Biochemist: The target is a DUF5678 domain-containing protein from Cyanophyceae, and the binder is a nanobody.

Target sequence: MTDSISQEQAQEMLRWLNKNRDTVLDLYKNQYIAYNEKGVIAHGENLQNVLEEANTTNQEFVIYLVPSCRYSIQILPIQV

Starting nanobody, numbered sequentially: EVQLVESGGGLVQAGGSLRLSCVASGIGADLLQMAWYRQPPGNERDWVATIVEDYTRYADSVKGRFTVSRDNAKNTLYLQMNSLEPEDTATYYCWDAQRDIWGQGTLVTVSS

Predicted structure:
Amino acid sequence: MTDSISQEQAQEMLRWLNKNRDTVLDLYKNQYIAYNEKGVIAHGENLQNVLEEANTTNQEFVIYLVPSCRYSIQILPIQV
Amino acid sequence: EVQLVESGGGLVQAGGSLRLSCVASGIGADLLQMAWYRQPPGNERDWVATIVEDYTRYADSVKGRFTVSRDNAKNTLYLQMNSLEPEDTATYYCWDAQRDIWGQGTLVTVSS
């Protein structure tokens, strides 16, 4: 069952990712993570396994495939 | 280096449809992990949709009206926008989440 997420939650998730980008790159490079504004709730190299684990938590999440080390090329803008 | 170029924006009446394109170029472009965002005039950039492989998610405000898809042969990401409303007026951006790269945007204006 596919649920949508609110704009406020999506913004908080993106903000969390940007704030924690160095840590995420260090811990999870080349892995999928399922995360939300509170943190990473599942991770691994296989997308289906990550989705299955994250879905057991009953939390809203988005998937992000962590790159190997490209975050310094472009930084996401932070709007005020 | 990878570059993203959005196109397909324009003026459309409420209830109408538009299809946006985001063409990726450069060595290593694969469109594996992409998103659409939009920035209404005078506002923050809002998330619209995400695609990672075959996994998709949509913002509440667009679910059921917008569809993201990918054509790997053309290195192009699409956003099909149906049942457009004036509140959908914004500059639409594609984002390569793998490389953290944004396109320059394409303006969509929905009139009453």

Where is the site?

Structural biologist: It spans the target's N-terminal segment, a largely hydrophobic strand around I63 and L65, nearby helices and the C-terminal tail. All structures and binding outcomes here come from computation, with nothing measured.

Biochemist: What does Y55M do in the nanobody's CDR2?

Structural biologist: It scores below the starting sequence. The tyrosine rests against target L51, F61 and I63, a greasy patch that may prefer a ring. The methionine variant cannot be placed reliably, so that remains an inference.

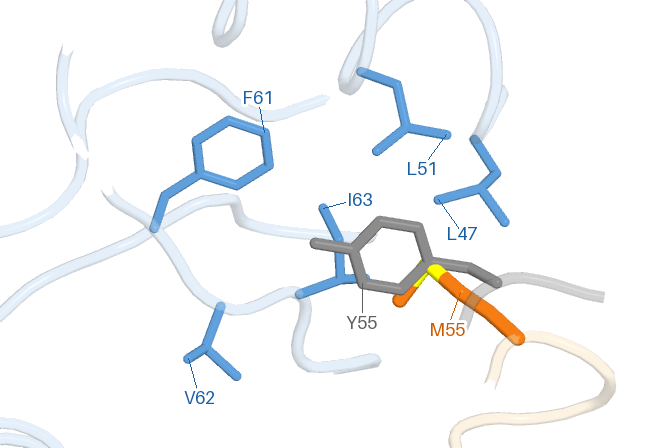
Y55M near target L51, F61 and I63, with the old side chain gray, the new one orange and target residues blue. The close-ups each come from a single predicted structure, whose polar contacts are dashed; only those that persist from model to model count as bonds in the text.

Biochemist: And A59Q, further along CDR2?

Structural biologist: The score is essentially unchanged, so alanine stays. It only grazes target S4, I5 and Q7; glutamine makes fuller contact with Q7, to no evident benefit.

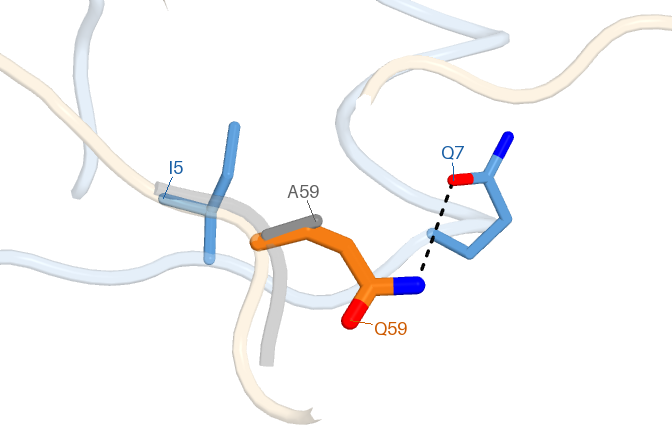
A59Q beside target I5 and Q7.

Biochemist: What about D100Y in CDR3?

Structural biologist: That is a predicted loss. Aspartate lies against target Q74, but the variant's pose is too uncertain to show why tyrosine fares worse.

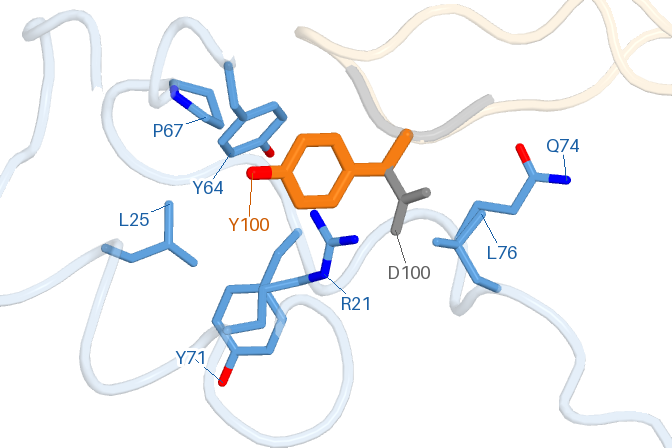
D100Y overlaid on the parent's pose, near target Y71, Q74 and L76.

Biochemist: How does W95Y, also in CDR3, fare?

Structural biologist: It scores above the start and becomes the parent sequence, the base for further mutations. Tryptophan contacts target L76, whereas tyrosine finds no consistent partner in this model, so the contacts don't explain the gain.

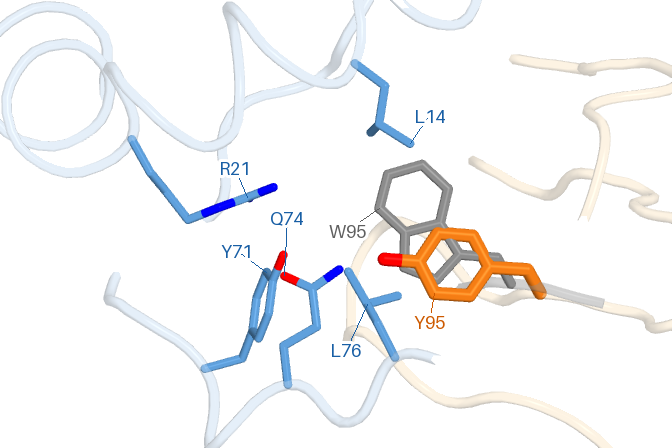
W95Y with target Y71, Q74 and L76.

Biochemist: Does R57K in CDR2 matter?

Structural biologist: It is predicted to stabilize the complex, and is kept. Both residues form a salt bridge with target E60, touch D3 and hydrogen-bond to the backbone of T2 and F61. Lysine also reaches S4, perhaps because its slimmer tip fits better beside the target's N-terminus.

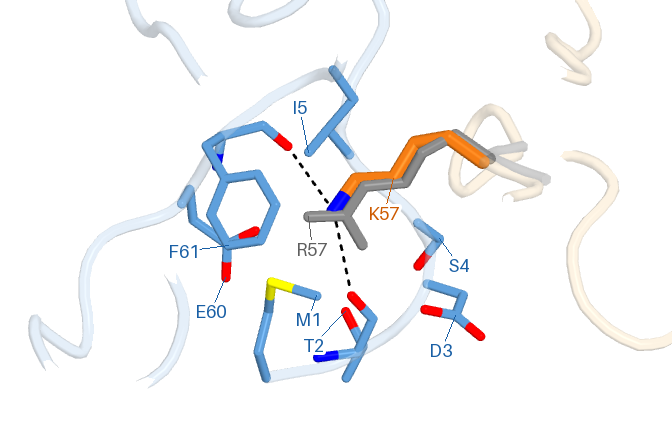
R57K among target T2, D3, S4, E60 and F61.

Biochemist: What happens with Y55W?

Structural biologist: This variant is expected to be a stronger binder and becomes the parent sequence. Tryptophan retains target L51 and I63 and adds V62. Given the methionine result, a broad aromatic face seems to suit this hydrophobic patch.

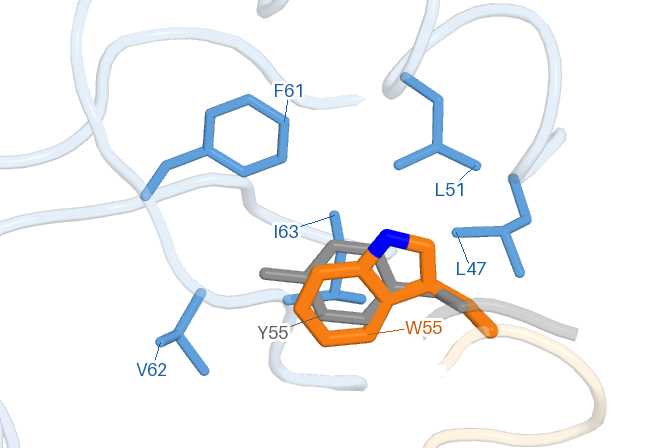
Y55W beside target L51, V62 and I63.

Biochemist: And A59V?

Structural biologist: A predicted gain, carried forward. Valine settles against target Q7, which alanine only brushes, and nanobody Q98 picks up target L65. Glutamine also reaches Q7 without helping, so valine's compact, nonpolar shape may be what counts.

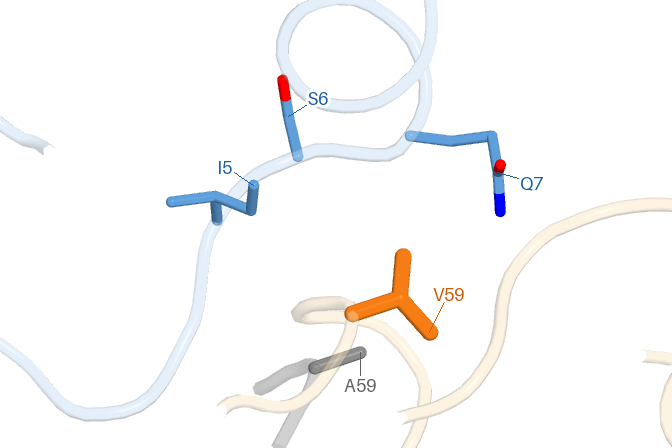
A59V near target I5, S6 and Q7.

Biochemist: What about Y58R next door?

Structural biologist: It scores level with the parent sequence and is set aside. Either residue pairs with target D3 and I5 through backbone hydrogen bonds, which probably explains the tolerance. Nanobody D60 gains hydrogen bonds to target S4, I5 and S6, without a net benefit.

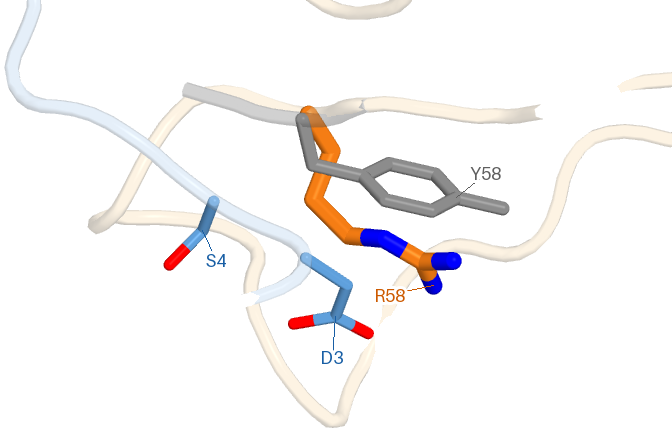
Y58R alongside target D3 and S4.

Biochemist: Suppose Q33Y in CDR1 comes together with Y58W and D100S?

Structural biologist: That is a large predicted loss, and none is kept. Y33 still contacts target Y64 and L65 but lacks glutamine's hydrogen bond to the L65 backbone. W58 preserves the backbone pairing and adds target S4, while position 100 trades a glancing contact with S72 for one with Q74. New contacts elsewhere don't compensate. The missing hydrogen bond is a plausible cause, but this variant cannot separate the mutations.

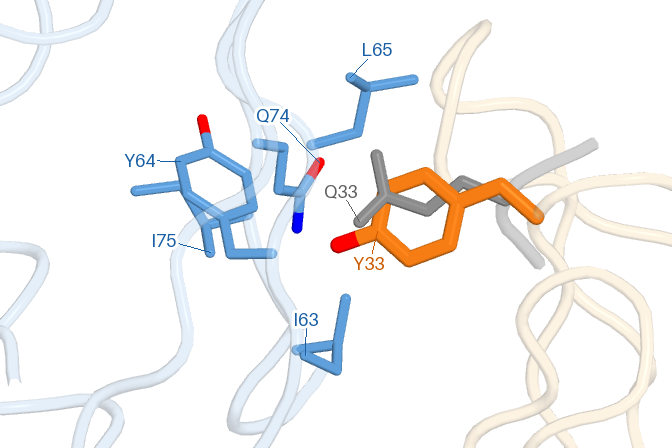
Q33Y beside target I63, Y64 and L65.

Biochemist: What does R99H do in CDR3?

Structural biologist: It makes no appreciable difference, so arginine stays. Neither side chain engages the target consistently.

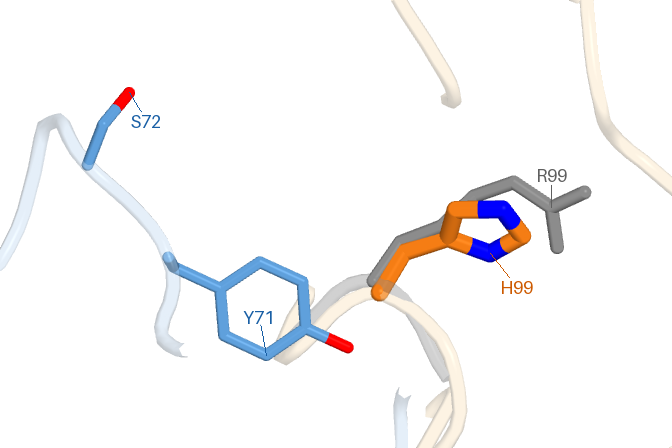
R99H with target Y71 and S72.

Biochemist: How about combining Y58R, Q98S and D100L?

Structural biologist: Together they are predicted to stabilize the complex, and all enter the parent sequence. Where aspartate skims target S72, L100 nestles against Y71, I73, Q74 and I75. S98 gives up target L65 and only grazes Y71. R58 keeps the backbone pairing, and nanobody D60 gains hydrogen bonds to target S4 and I5. Replacing a charge with leucine beside the largely hydrophobic tail could explain the gain, especially as Y58R alone is neutral, but Q98S may contribute too.

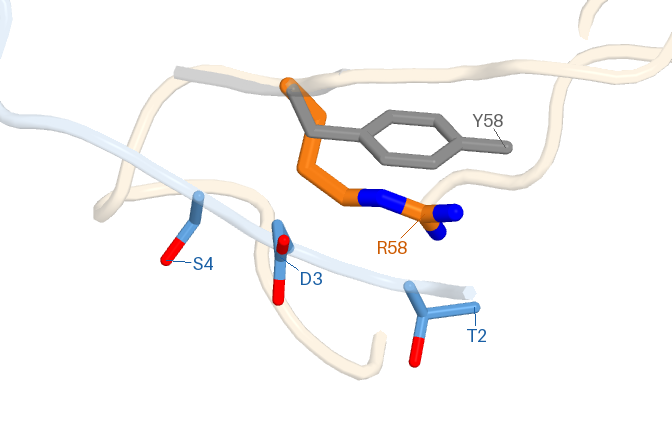
Y58R near target T2, D3 and S4.

Biochemist: And V52I and T56W in CDR2, together with L100F?

Structural biologist: That variant is expected to be a weaker binder, so the parent sequence stands. I52 touches target Y32 and I63 just as valine does. W56 reaches target D3, where threonine has no stable contact, and nanobody R58 also leans on D3. F100 keeps target Y71, Q74 and I75 but loses I73. A rigid ring may fit the tail less well, which would agree with D100Y, though any of these mutations could be responsible.

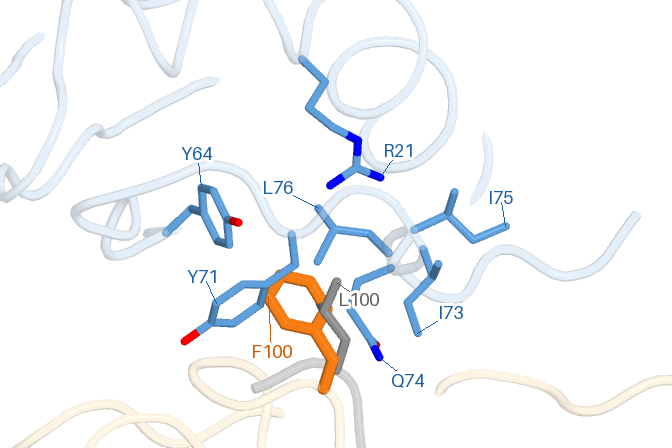
L100F among target Y71, I73, Q74 and I75.

Biochemist: What comes of Y95Q?

Structural biologist: It scores about the same, and tyrosine is retained. In the current parent sequence, Y95 hydrogen-bonds to the backbone of target I75 and contacts L76. Glutamine does neither, and nanobody Y37 and W102 lose target P77, while R99 gains target Y71. The contacts don't make clear why those losses cost so little.

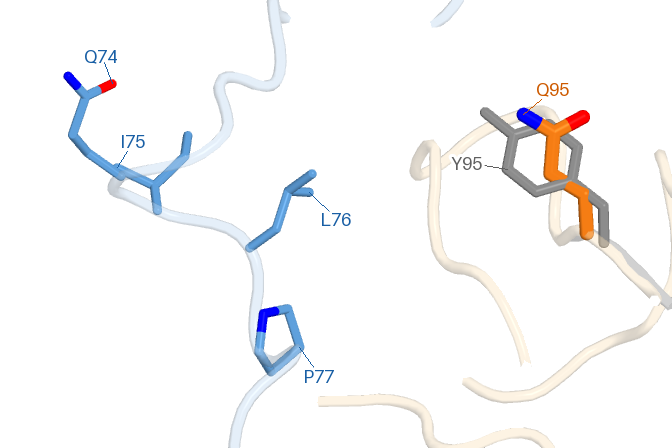
Y95Q near target I75, L76 and P77.

Biochemist: What if V59A restores the original alanine?

Structural biologist: It scores below the parent sequence, so valine stays. Close contact with target Q7 fades to light touches on S4, I5 and Q7, supporting the idea that valine fills space alanine leaves open.

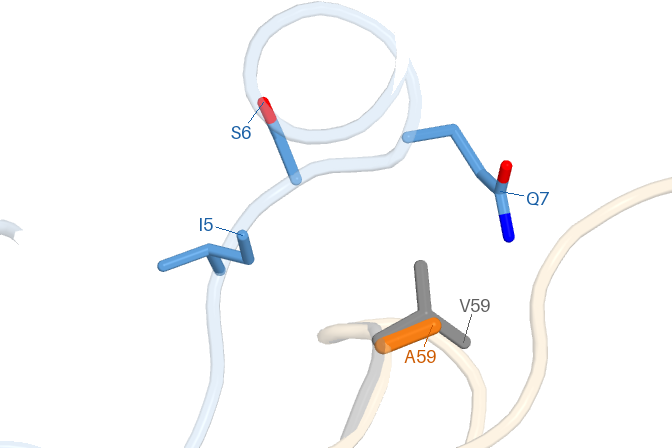
V59A beside target I5, S6 and Q7.

Biochemist: How does Q33L fare on its own?

Structural biologist: It is predicted to destabilize the complex severely and is dropped. Leucine keeps target Y64 but loses both the contact with L65 and the hydrogen bond to its backbone. Even a hydrophobic strand has polar backbone groups, which leucine's side chain cannot satisfy. The Q33Y variant lacks the same bond, suggesting that glutamine's amide matters.

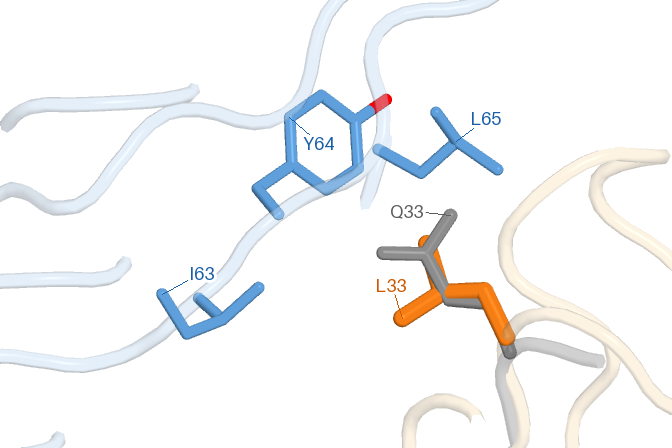
Q33L with target I63, Y64 and L65.

Biochemist: And K57W?

Structural biologist: It scores far below the parent sequence. Tryptophan keeps the hydrogen bond to the backbone of target F61, but gives up the E60 salt bridge and contacts with D3, S4 and I5. It lies instead on L51, F61, V62 and I63, while nanobody W55 loses V62 and I63 and picks up L47. Both the lost charge and competition between the tryptophans probably hurt.

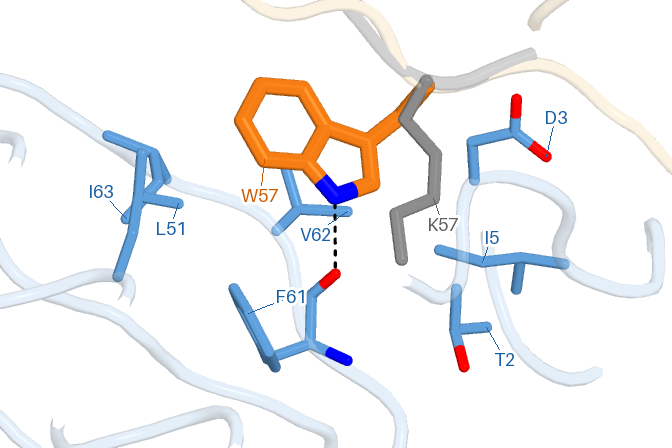
K57W among target D3, I5, L51, F61, V62 and I63.

Biochemist: Which design comes out best overall?

Structural biologist: The one carrying Y55W, R57K, Y58R, A59V, W95Y, Q98S and D100L. It is expected to be a far stronger binder than the start, and its interface is predicted with confidence.

Final sequence: EVQLVESGGGLVQAGGSLRLSCVASGIGADLLQMAWYRQPPGNERDWVATIVEDWTKRVDSVKGRFTVSRDNAKNTLYLQMNSLEPEDTATYYCYDASRLIWGQGTLVTVSS

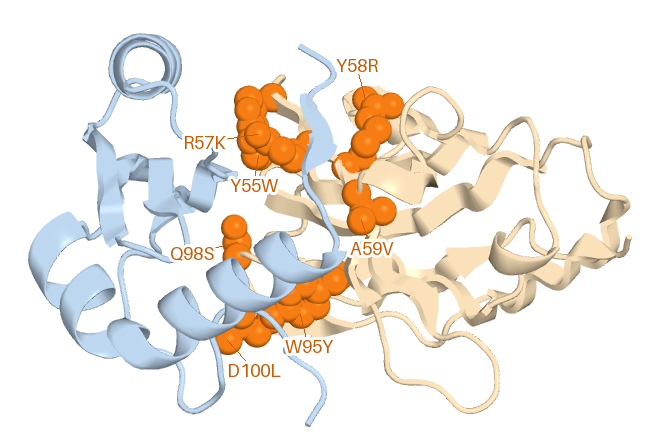
The whole final complex, with the target pale blue, the nanobody pale orange and side chains that differ from the start as orange spheres.

Biochemist: So what does this target want from a binder?

Structural biologist: The predictions favor hydrophobic coverage with well-placed polar anchors. On the nanobody, that means glutamine at 33 for the target's L65 backbone, tryptophan at 55 for the patch around L51 and I63, and a slender positive side chain at 57 for E60. Compact valine suits 59, against target Q7. Leucine at 100 appears to suit the target's tail, although it is only seen alongside other mutations.

Nanobody position 58 works through its backbone and accepts tyrosine or arginine, 95 accepts tyrosine or glutamine, and 99 contributes little. The predictions argue against giving up the amide at 33, methionine at 55, a bulky uncharged ring at 57, alanine at 59 and, less certainly, aromatic rings at 100.